# A minibinder along the strands of LptC

The starting design was a 71-residue minibinder that laid two strands and a helix against bacterial LptC, the periplasmic protein of the LPS export ABC transporter. All structures and outcomes here were computed, with each verdict drawn from a predicted interface and none from an experiment.

Target sequence: MPRLLALSFLGLLATACAPRRPAPGAANEPRPDVVLEGAHLRSYEGDTLQVSGTASRVNYRRAGGEVQATEVVVRLPPGKGSPASQQEGTTITAPNMDGSLASKRWVGSGGVVVQTAEGLVANTPRLTYDSDARRAHGDEGVTMRGPDYQMRADRFTLSSADQTFTFEGTVQAVLGGATE

Starting binder: SDDDEEDDVREPRAKVQIKLLNSKYFLLEIEAYMPKGGKMKKAVEKKVIKVKDLVKQMKRFFRKIRKELNA

Predicted structure:
Amino acid sequence: MPRLLALSFLGLLATACAPRRPAPGAANEPRPDVVLEGAHLRSYEGDTLQVSGTASRVNYRRAGGEVQATEVVVRLPPGKGSPASQQEGTTITAPNMDGSLASKRWVGSGGVVVQTAEGLVANTPRLTYDSDARRAHGDEGVTMRGPDYQMRADRFTLSSADQTFTFEGTVQAVLGGATE
Amino acid sequence: SDDDEEDDVREPRAKVQIKLLNSKYFLLEIEAYMPKGGKMKKAVEKKVIKVKDLVKQMKRFFRKIRKELNA
Repeated sequence: MPRLLALSFLGLLATACAPRRPAPGAANEPRPDVVLEGAHLRSYEGDTLQVSGTASRVNYRRAGGEVQATEVVVRLPPGKGSPASQQEGTTITAPNMDGSLASKRWVGSGGVVVQTAEGLVANTPRLTYDSDARRAHGDEGVTMRGPDYQMRADRFTLSSADQTFTFEGTVQAVLGGATE
Repeated sequence: SDDDEEDDVREPRAKVQIKLLNSKYFLLEIEAYMPKGGKMKKAVEKKVIKVKDLVKQMKRFFRKIRKELNA
């Protein structure tokens, strides 16, 4: 419920840029109802920040609650009960992000970067995030870099609720590769 | 300590789960899958490891599992 209101709130918070009529896409693609530039989002539950982010451009369609955004940076604060040493949550950066307020499913594409508070960095071409499950997954490959290691896999799942990373397919780990 | 196949591309199909227990330790679980004699053979290893040892432990596990699955 607050997540739906937060996404609607995103449209309101982007008043720094004048809305403009978007150009039509390819034939048969729906046009957005609202176009925002330089968008900012902050969503709270009570006094607790639930999500924040920015996007260079946001297209929104009211009929389906569909959101399309570009140059997206999303910050997810740490889950409840996170250790005190984890002062920053997870940051997700994507050139493109598409989602629906109705389905609460979000797809980042164009080369997605996920950074955890522990300093782990994951790169994948495409990431799907399920807001209700608080779980991200991808099946187009992933590379994860730690301080002195790198892991690669065909598929991955990240659960922010219990800090579990699952790697599937051909799974490989190497020392120090991230420094190159 | 007996390691004579290290740089080869030997990544069996696997599911590797890593759970962060604290800043120094992971819970590592590996399931590996290999066809053998028309059947799918599976091996599972589960171990708490130091974060800094992830690569060494994963290489050791895959070497051991591959050896076991090939008999």

The binder's second strand paired with the target, backbone to backbone: A14, V16, I18 and L20 hydrogen-bonded to target G169, F167, F165 and Q163, respectively. On the first strand, binder E11 rested against target T170. The helix brought binder L54, V55 and M58 onto a largely hydrophobic surface formed by target Y149, M151 and A173 through L175. Throughout, residues numbered above 71 are the target's, and the rest are the binder's.

## The second strand and the helix

The first variant combined K19→Y with F62→S, and predicted binding was greatly reduced. Binder K19 had only grazed target D162, Q163 and T164, as F62 had grazed V171. The variant could not be placed reliably, and those light contacts do not explain so large a loss.

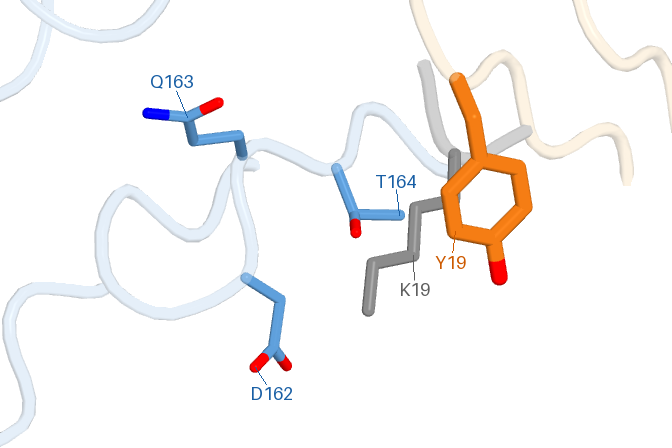
Binder K19→Y beside target D162, Q163 and T164, with the old side chain gray, the new one orange and the target's residues blue. Dashes in these pictures mark polar contacts in a single prediction; some don't hold up in repeat predictions, and the text doesn't count them.

V16→I with M58→Y also sharply reduced predicted binding relative to the start. Binder V16 had lain against target V171, and M58 against M151 and A173. No dependable complex emerged. Both replacements were bulkier, so crowding at this hydrophobic patch is a possible cause.

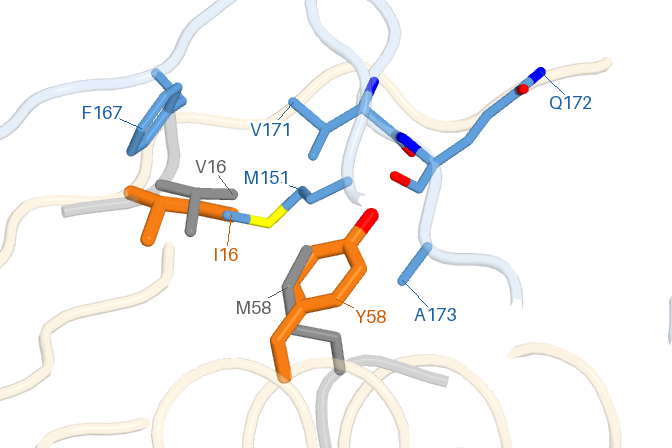
Binder V16→I and M58→Y with target M151, F167, V171, Q172 and A173.

A14→I and K59→M reduced predicted binding, though less severely. Binder I14 still touched target V171 but lacked alanine's backbone hydrogen bond to G169, and neighbouring V16 lost its contact with V171. On the helix, M59 reached target V174 and L175, where lysine had only brushed A173. Disturbed strand pairing may have outweighed the added packing. The start remained the running best.

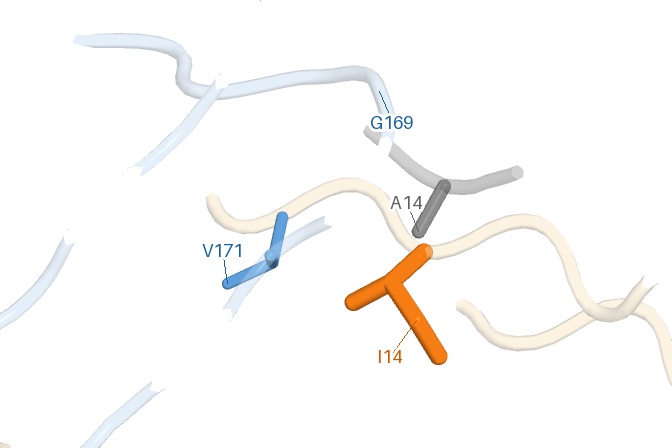
Binder A14→I near target G169 and V171.

## The first and second strands

With D7→L and L20→I, predicted binding was greatly improved. Binder D7 had lacked a steady partner, whereas L7 leaned on target Q172. I20 preserved leucine's contact with target E118 and backbone bond to Q163, and added packing against F165. Binder D8 also gained backbone pairing with target A173. Closer engagement of both strands plausibly helped, although neither mutation was tested alone. Both were carried forward in the new running best.

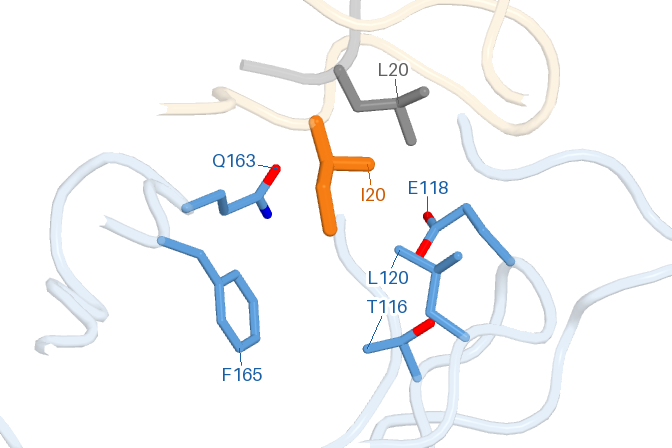
Binder L20→I among target T116, E118, L120, Q163 and F165.

R10→I and I18→V, made on that design, strongly reduced predicted binding. Binder R10 had rested on target T170, but isoleucine found no lasting contact. V18 kept the backbone bond to target F165 while losing isoleucine's packing against M144, F165 and F167. One carbon shorter, valine may have been unable to reach this hydrophobic cluster.

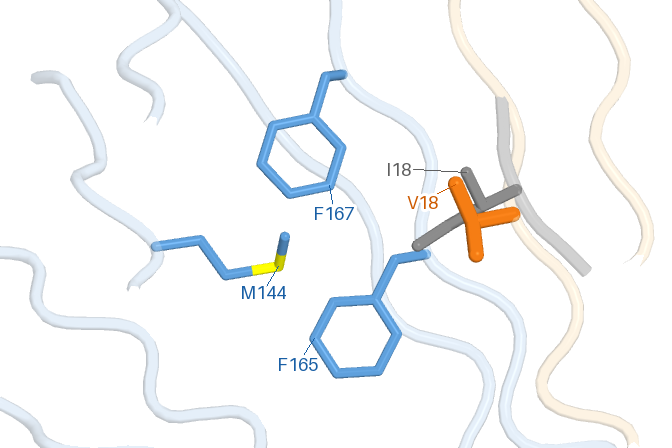
Binder I18→V with target M144, F165 and F167.

Pairing V9→F with K15→N brought a large reduction in predicted binding. Binder V9 had both packed and backbone-paired with target A173, whereas F9 merely skimmed V171. N15 hydrogen-bonded to target E168 but gave up lysine's contact with T166. The large ring may have upset the pairing, and removing a positive charge beside E168 may have cost something too.

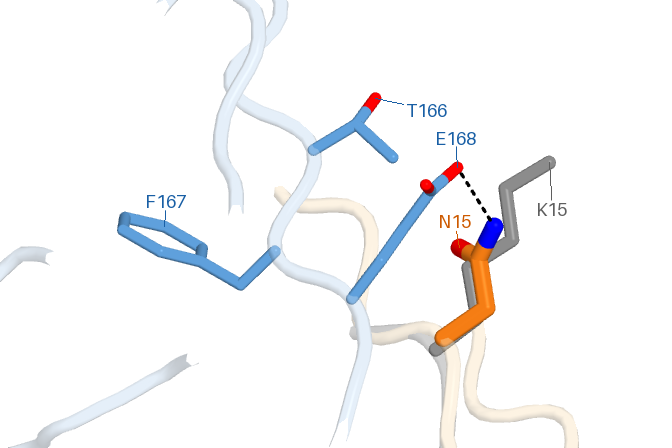
Binder K15→N beside target T166, F167 and E168.

D8→E and Q17→R left predicted binding essentially unchanged. Binder E8 retained the pairing with target A173 and packing on V174 and L175, but lost a hydrogen bond to the L175 backbone. R17 stayed against target T164 without glutamine's bond to T166. Those lost bonds appeared dispensable here, and neither mutation was kept.

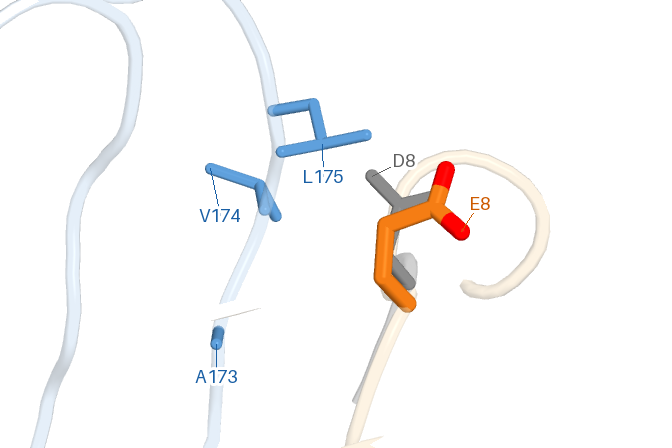
Binder D8→E alongside target A173, V174 and L175.

For R10→Y with V16→M, predicted binding was much reduced. Binder Y10 retained only a trace of arginine's contact with target T170. M16 kept its backbone bond but packed against target M151 and F167 instead of V171, while binder D8 lost its hold on V174 and L175. The longer side chain may have altered how the strands sat, though its effect cannot be separated from that of losing R10.

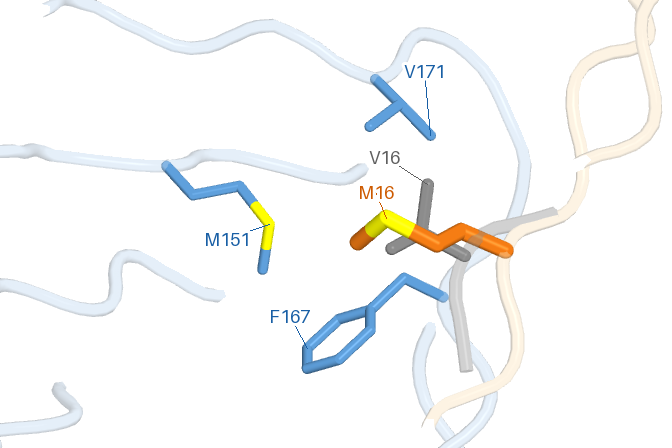
Binder V16→M with target M151, F167 and V171.

## Around target Y149 and along the paired strands

R10→N and V51→P greatly reduced predicted binding. Binder N10 no longer held target T170. In the loop before the helix, V51 had touched target P147 and hydrogen-bonded through its backbone to Y149, whereas proline scarcely met Y149. Proline lacks an amide hydrogen and restricts backbone shape, either of which could explain the missing bond.

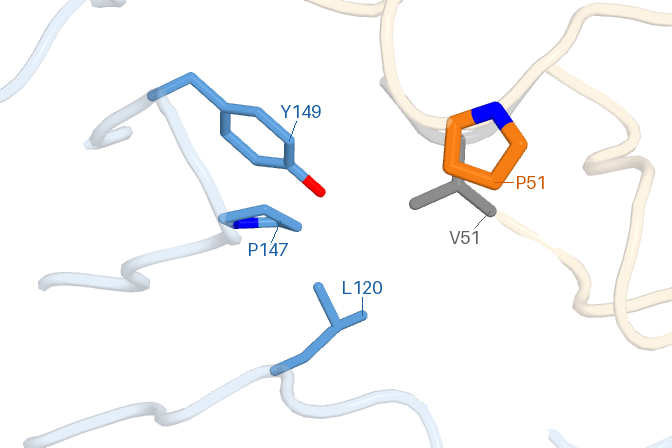
Binder V51→P near target L120, P147 and Y149.

After L7→M and F26→Y, predicted binding was about the same. Binder M7 met target Q172 just as leucine had. On the third strand, Y26 exchanged phenylalanine's contact with target L120 for packing and a hydrogen bond with Y149, while binder I18 lost some packing. These conservative changes seemed to trade contacts evenly, and the running best stood.

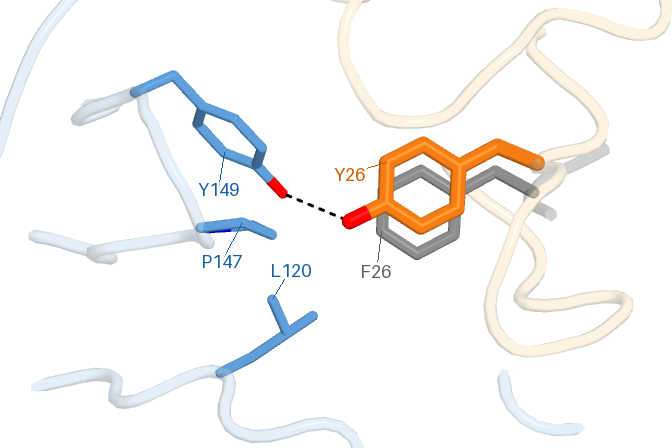
Binder F26→Y with target L120, P147 and Y149.

The variant carrying R10→M and K15→I showed sharply reduced predicted binding. Binder M10 left target T170 and only brushed V171, while I15 kept E168 but lost T166. Both mutations removed positive charge near the acidic E168, so an electrostatic penalty is conceivable, although the modelled contacts of the original residues were packing contacts.

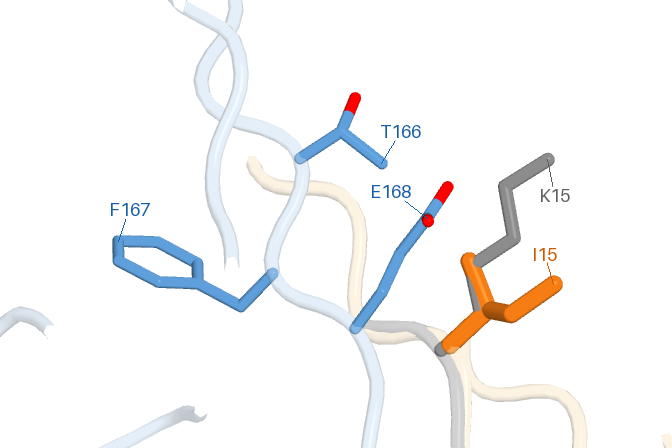
Binder K15→I beside target T166, F167 and E168.

K52→F with L54→H reduced predicted binding by a wide margin. Binder K52 had made only glancing contact with target P147 and Y149, whereas L54 had nestled against Y149 and M151. A more polar histidine might suit that surface poorly, but there was no trustworthy pose in which to check this.

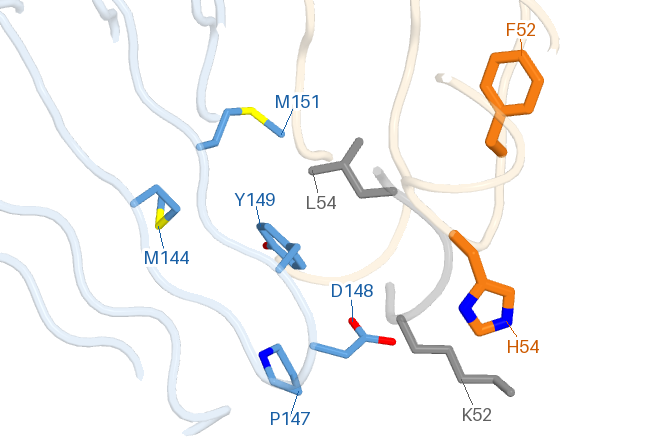
Binder L54→H and K52→F with target M144, P147, D148, Y149 and M151.

V16→A and K52→L likewise left predicted binding greatly reduced. Again the binder's placement was uncertain. Alanine may have been too small to replace valine against target V171; since larger residues had also fared badly, a close size requirement would fit. However, both variants lacking binder K52 had done poorly too, so its light contacts did not prove it unimportant.

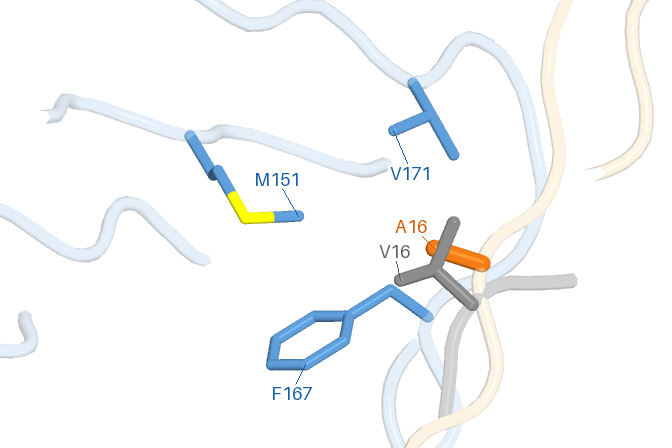
Binder V16→A with target M151, F167 and V171.

Combining D8→E with V55→G improved predicted binding. Binder V55 had packed against target Y149, A173 and L175, but glycine only skirted D148 and Y149, and the pose shifted. E8 had no stable contact, and binder V9 lost its pairing with A173. In exchange, binder P12 paired with target V171, E11 met Q172 and V16 met M151.

Removing a side chain may have let the binder settle differently. D8→E had earlier been part of a neutral variant, which hints at a role for glycine without isolating it. Both mutations entered the running best.

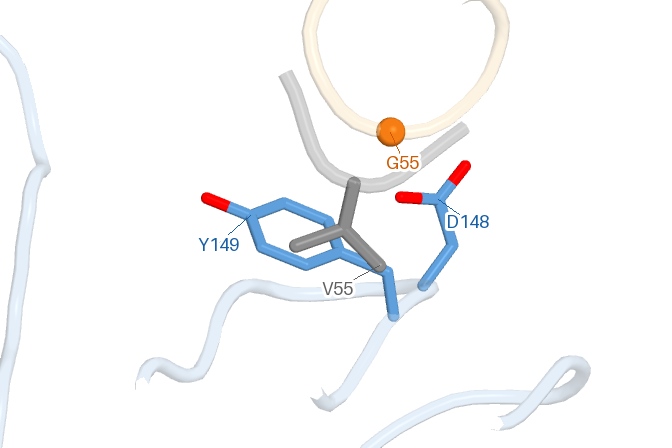
Binder V55→G near target D148 and Y149, with the old binder laid onto the new pose.

## The loop between the strands and the flanks of the interface

P12→F and L21→K produced no appreciable change in predicted binding. Binder F12 preserved proline's backbone bond to target V171 and added contact with L175. K21 lost leucine's faint touch on target P83 and A84. The first strand gained pairing while binder I20 lost some packing, possibly offsetting it. Neither mutation was retained.

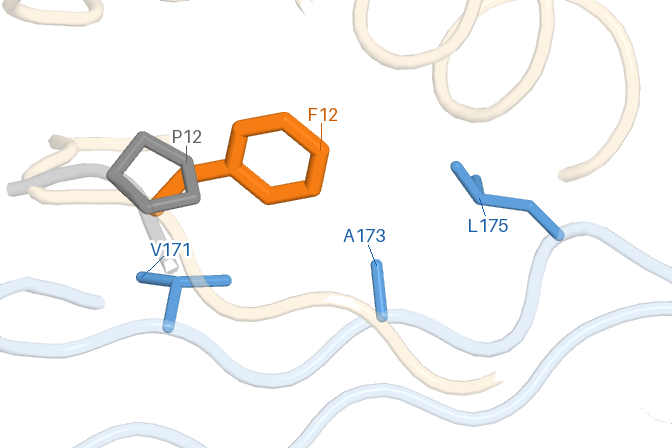
Binder P12→F with target V171, A173 and L175.

With P12→Q and I20→H, predicted binding again held roughly level. Binder Q12 kept the backbone bond to target V171. H20 gave up isoleucine's packing on residues including target L120 and F165, but formed hydrogen bonds with Q86, E118 and Q163. This site offered both polar and hydrophobic partners, which may explain its tolerance. The running best stayed as it was.

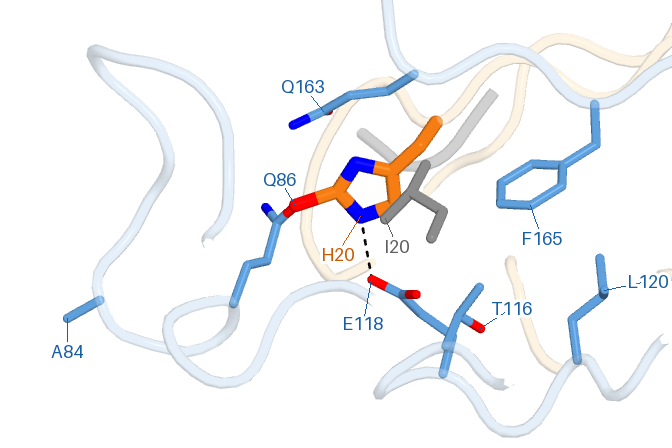
Binder I20→H among target Q86, E118, L120, Q163 and F165.

F26→L together with F62→R greatly reduced predicted binding. In the running best, binder F26 lay against target E118 and L120, and F62 against V171. L26 made no persistent contact, while R62 moved to A173 and hydrogen-bonded to its backbone. Lost aromatic packing, or a charge placed on a hydrophobic surface, could account for the result.

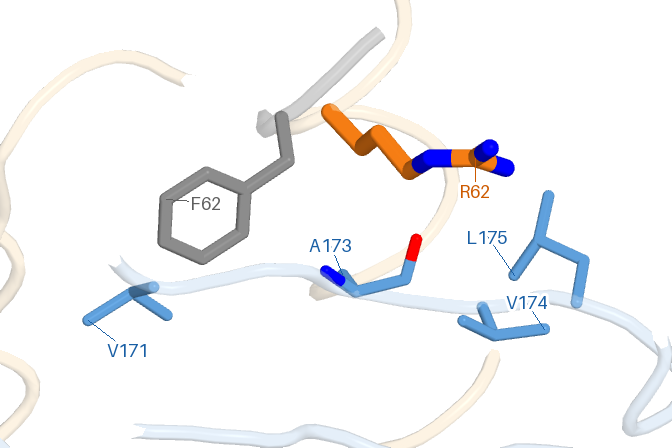
Binder F62→R beside target V171, A173, V174 and L175.

E11→F and P12→H improved predicted binding. Binder E11 had leaned on target Q172; F11 instead took over the backbone pairing with V171, while H12 paired with T170. Further along, binder L7 gained a backbone bond to target L175. Replacing proline supplied an amide hydrogen that may have helped extend the pairing, but the other replacements of P12 had been in neutral variants, so this alone seems insufficient. Both mutations were kept.

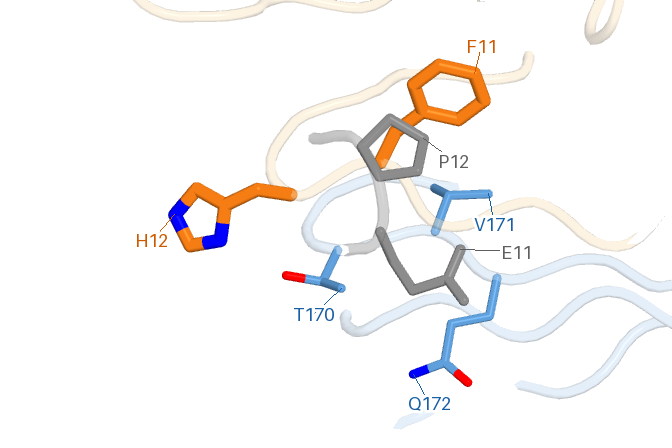
Binder E11→F and P12→H along target T170, V171 and Q172.

## The whole interface

The best design overall carried D7→L, D8→E, E11→F, P12→H, L20→I and V55→G. Its predicted binding was greatly improved over the start, and its interface was modelled with confidence.

Final binder: SDDDEELEVRFHRAKVQIKILNSKYFLLEIEAYMPKGGKMKKAVEKKVIKVKDLGKQMKRFFRKIRKELNA

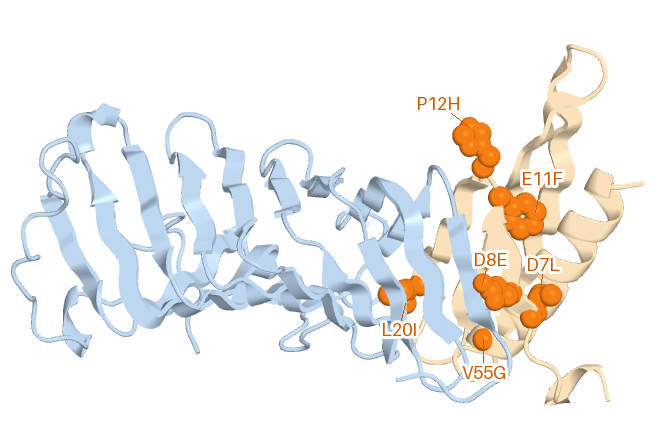
The whole final complex, with the target pale blue, the binder pale orange and the side chains that differ from the start as orange spheres.

Above all, the predictions favored backbone pairing along both binder strands. Positions 7, 9, 11 and 12 paired with target L175, A173, V171 and T170, while positions 14, 16, 18 and 20 paired with G169, F167, F165 and Q163. Because mutations came in pairs, the side-chain preferences behind this arrangement remain inferences.

On those strands, the predictions favored a small alanine at 14, valine at 9 and 16, and isoleucine at 18 to reach target M144. Long, positively charged R10 and K15 were preferred near target T170 and E168. There was more latitude elsewhere: leucine or methionine at 7, either acid at 8, and isoleucine or histidine at 20. Position 12 accepted varied side chains, with H12 alongside F11 faring best.

Around the strands, the favored designs kept aromatic residues at binder 26 and 62, hydrophobic L54 and M58 against target Y149, and V51 and K52 in the loop. Position 55 could do without a side chain.

The predictions argued against resizing the closely fitted strand residues, removing the positive charges at 10 and 15, putting proline at 51, or placing polar residues at 54 and 62. A new contact or hydrogen bond was often not enough when established packing or backbone pairing was lost with it.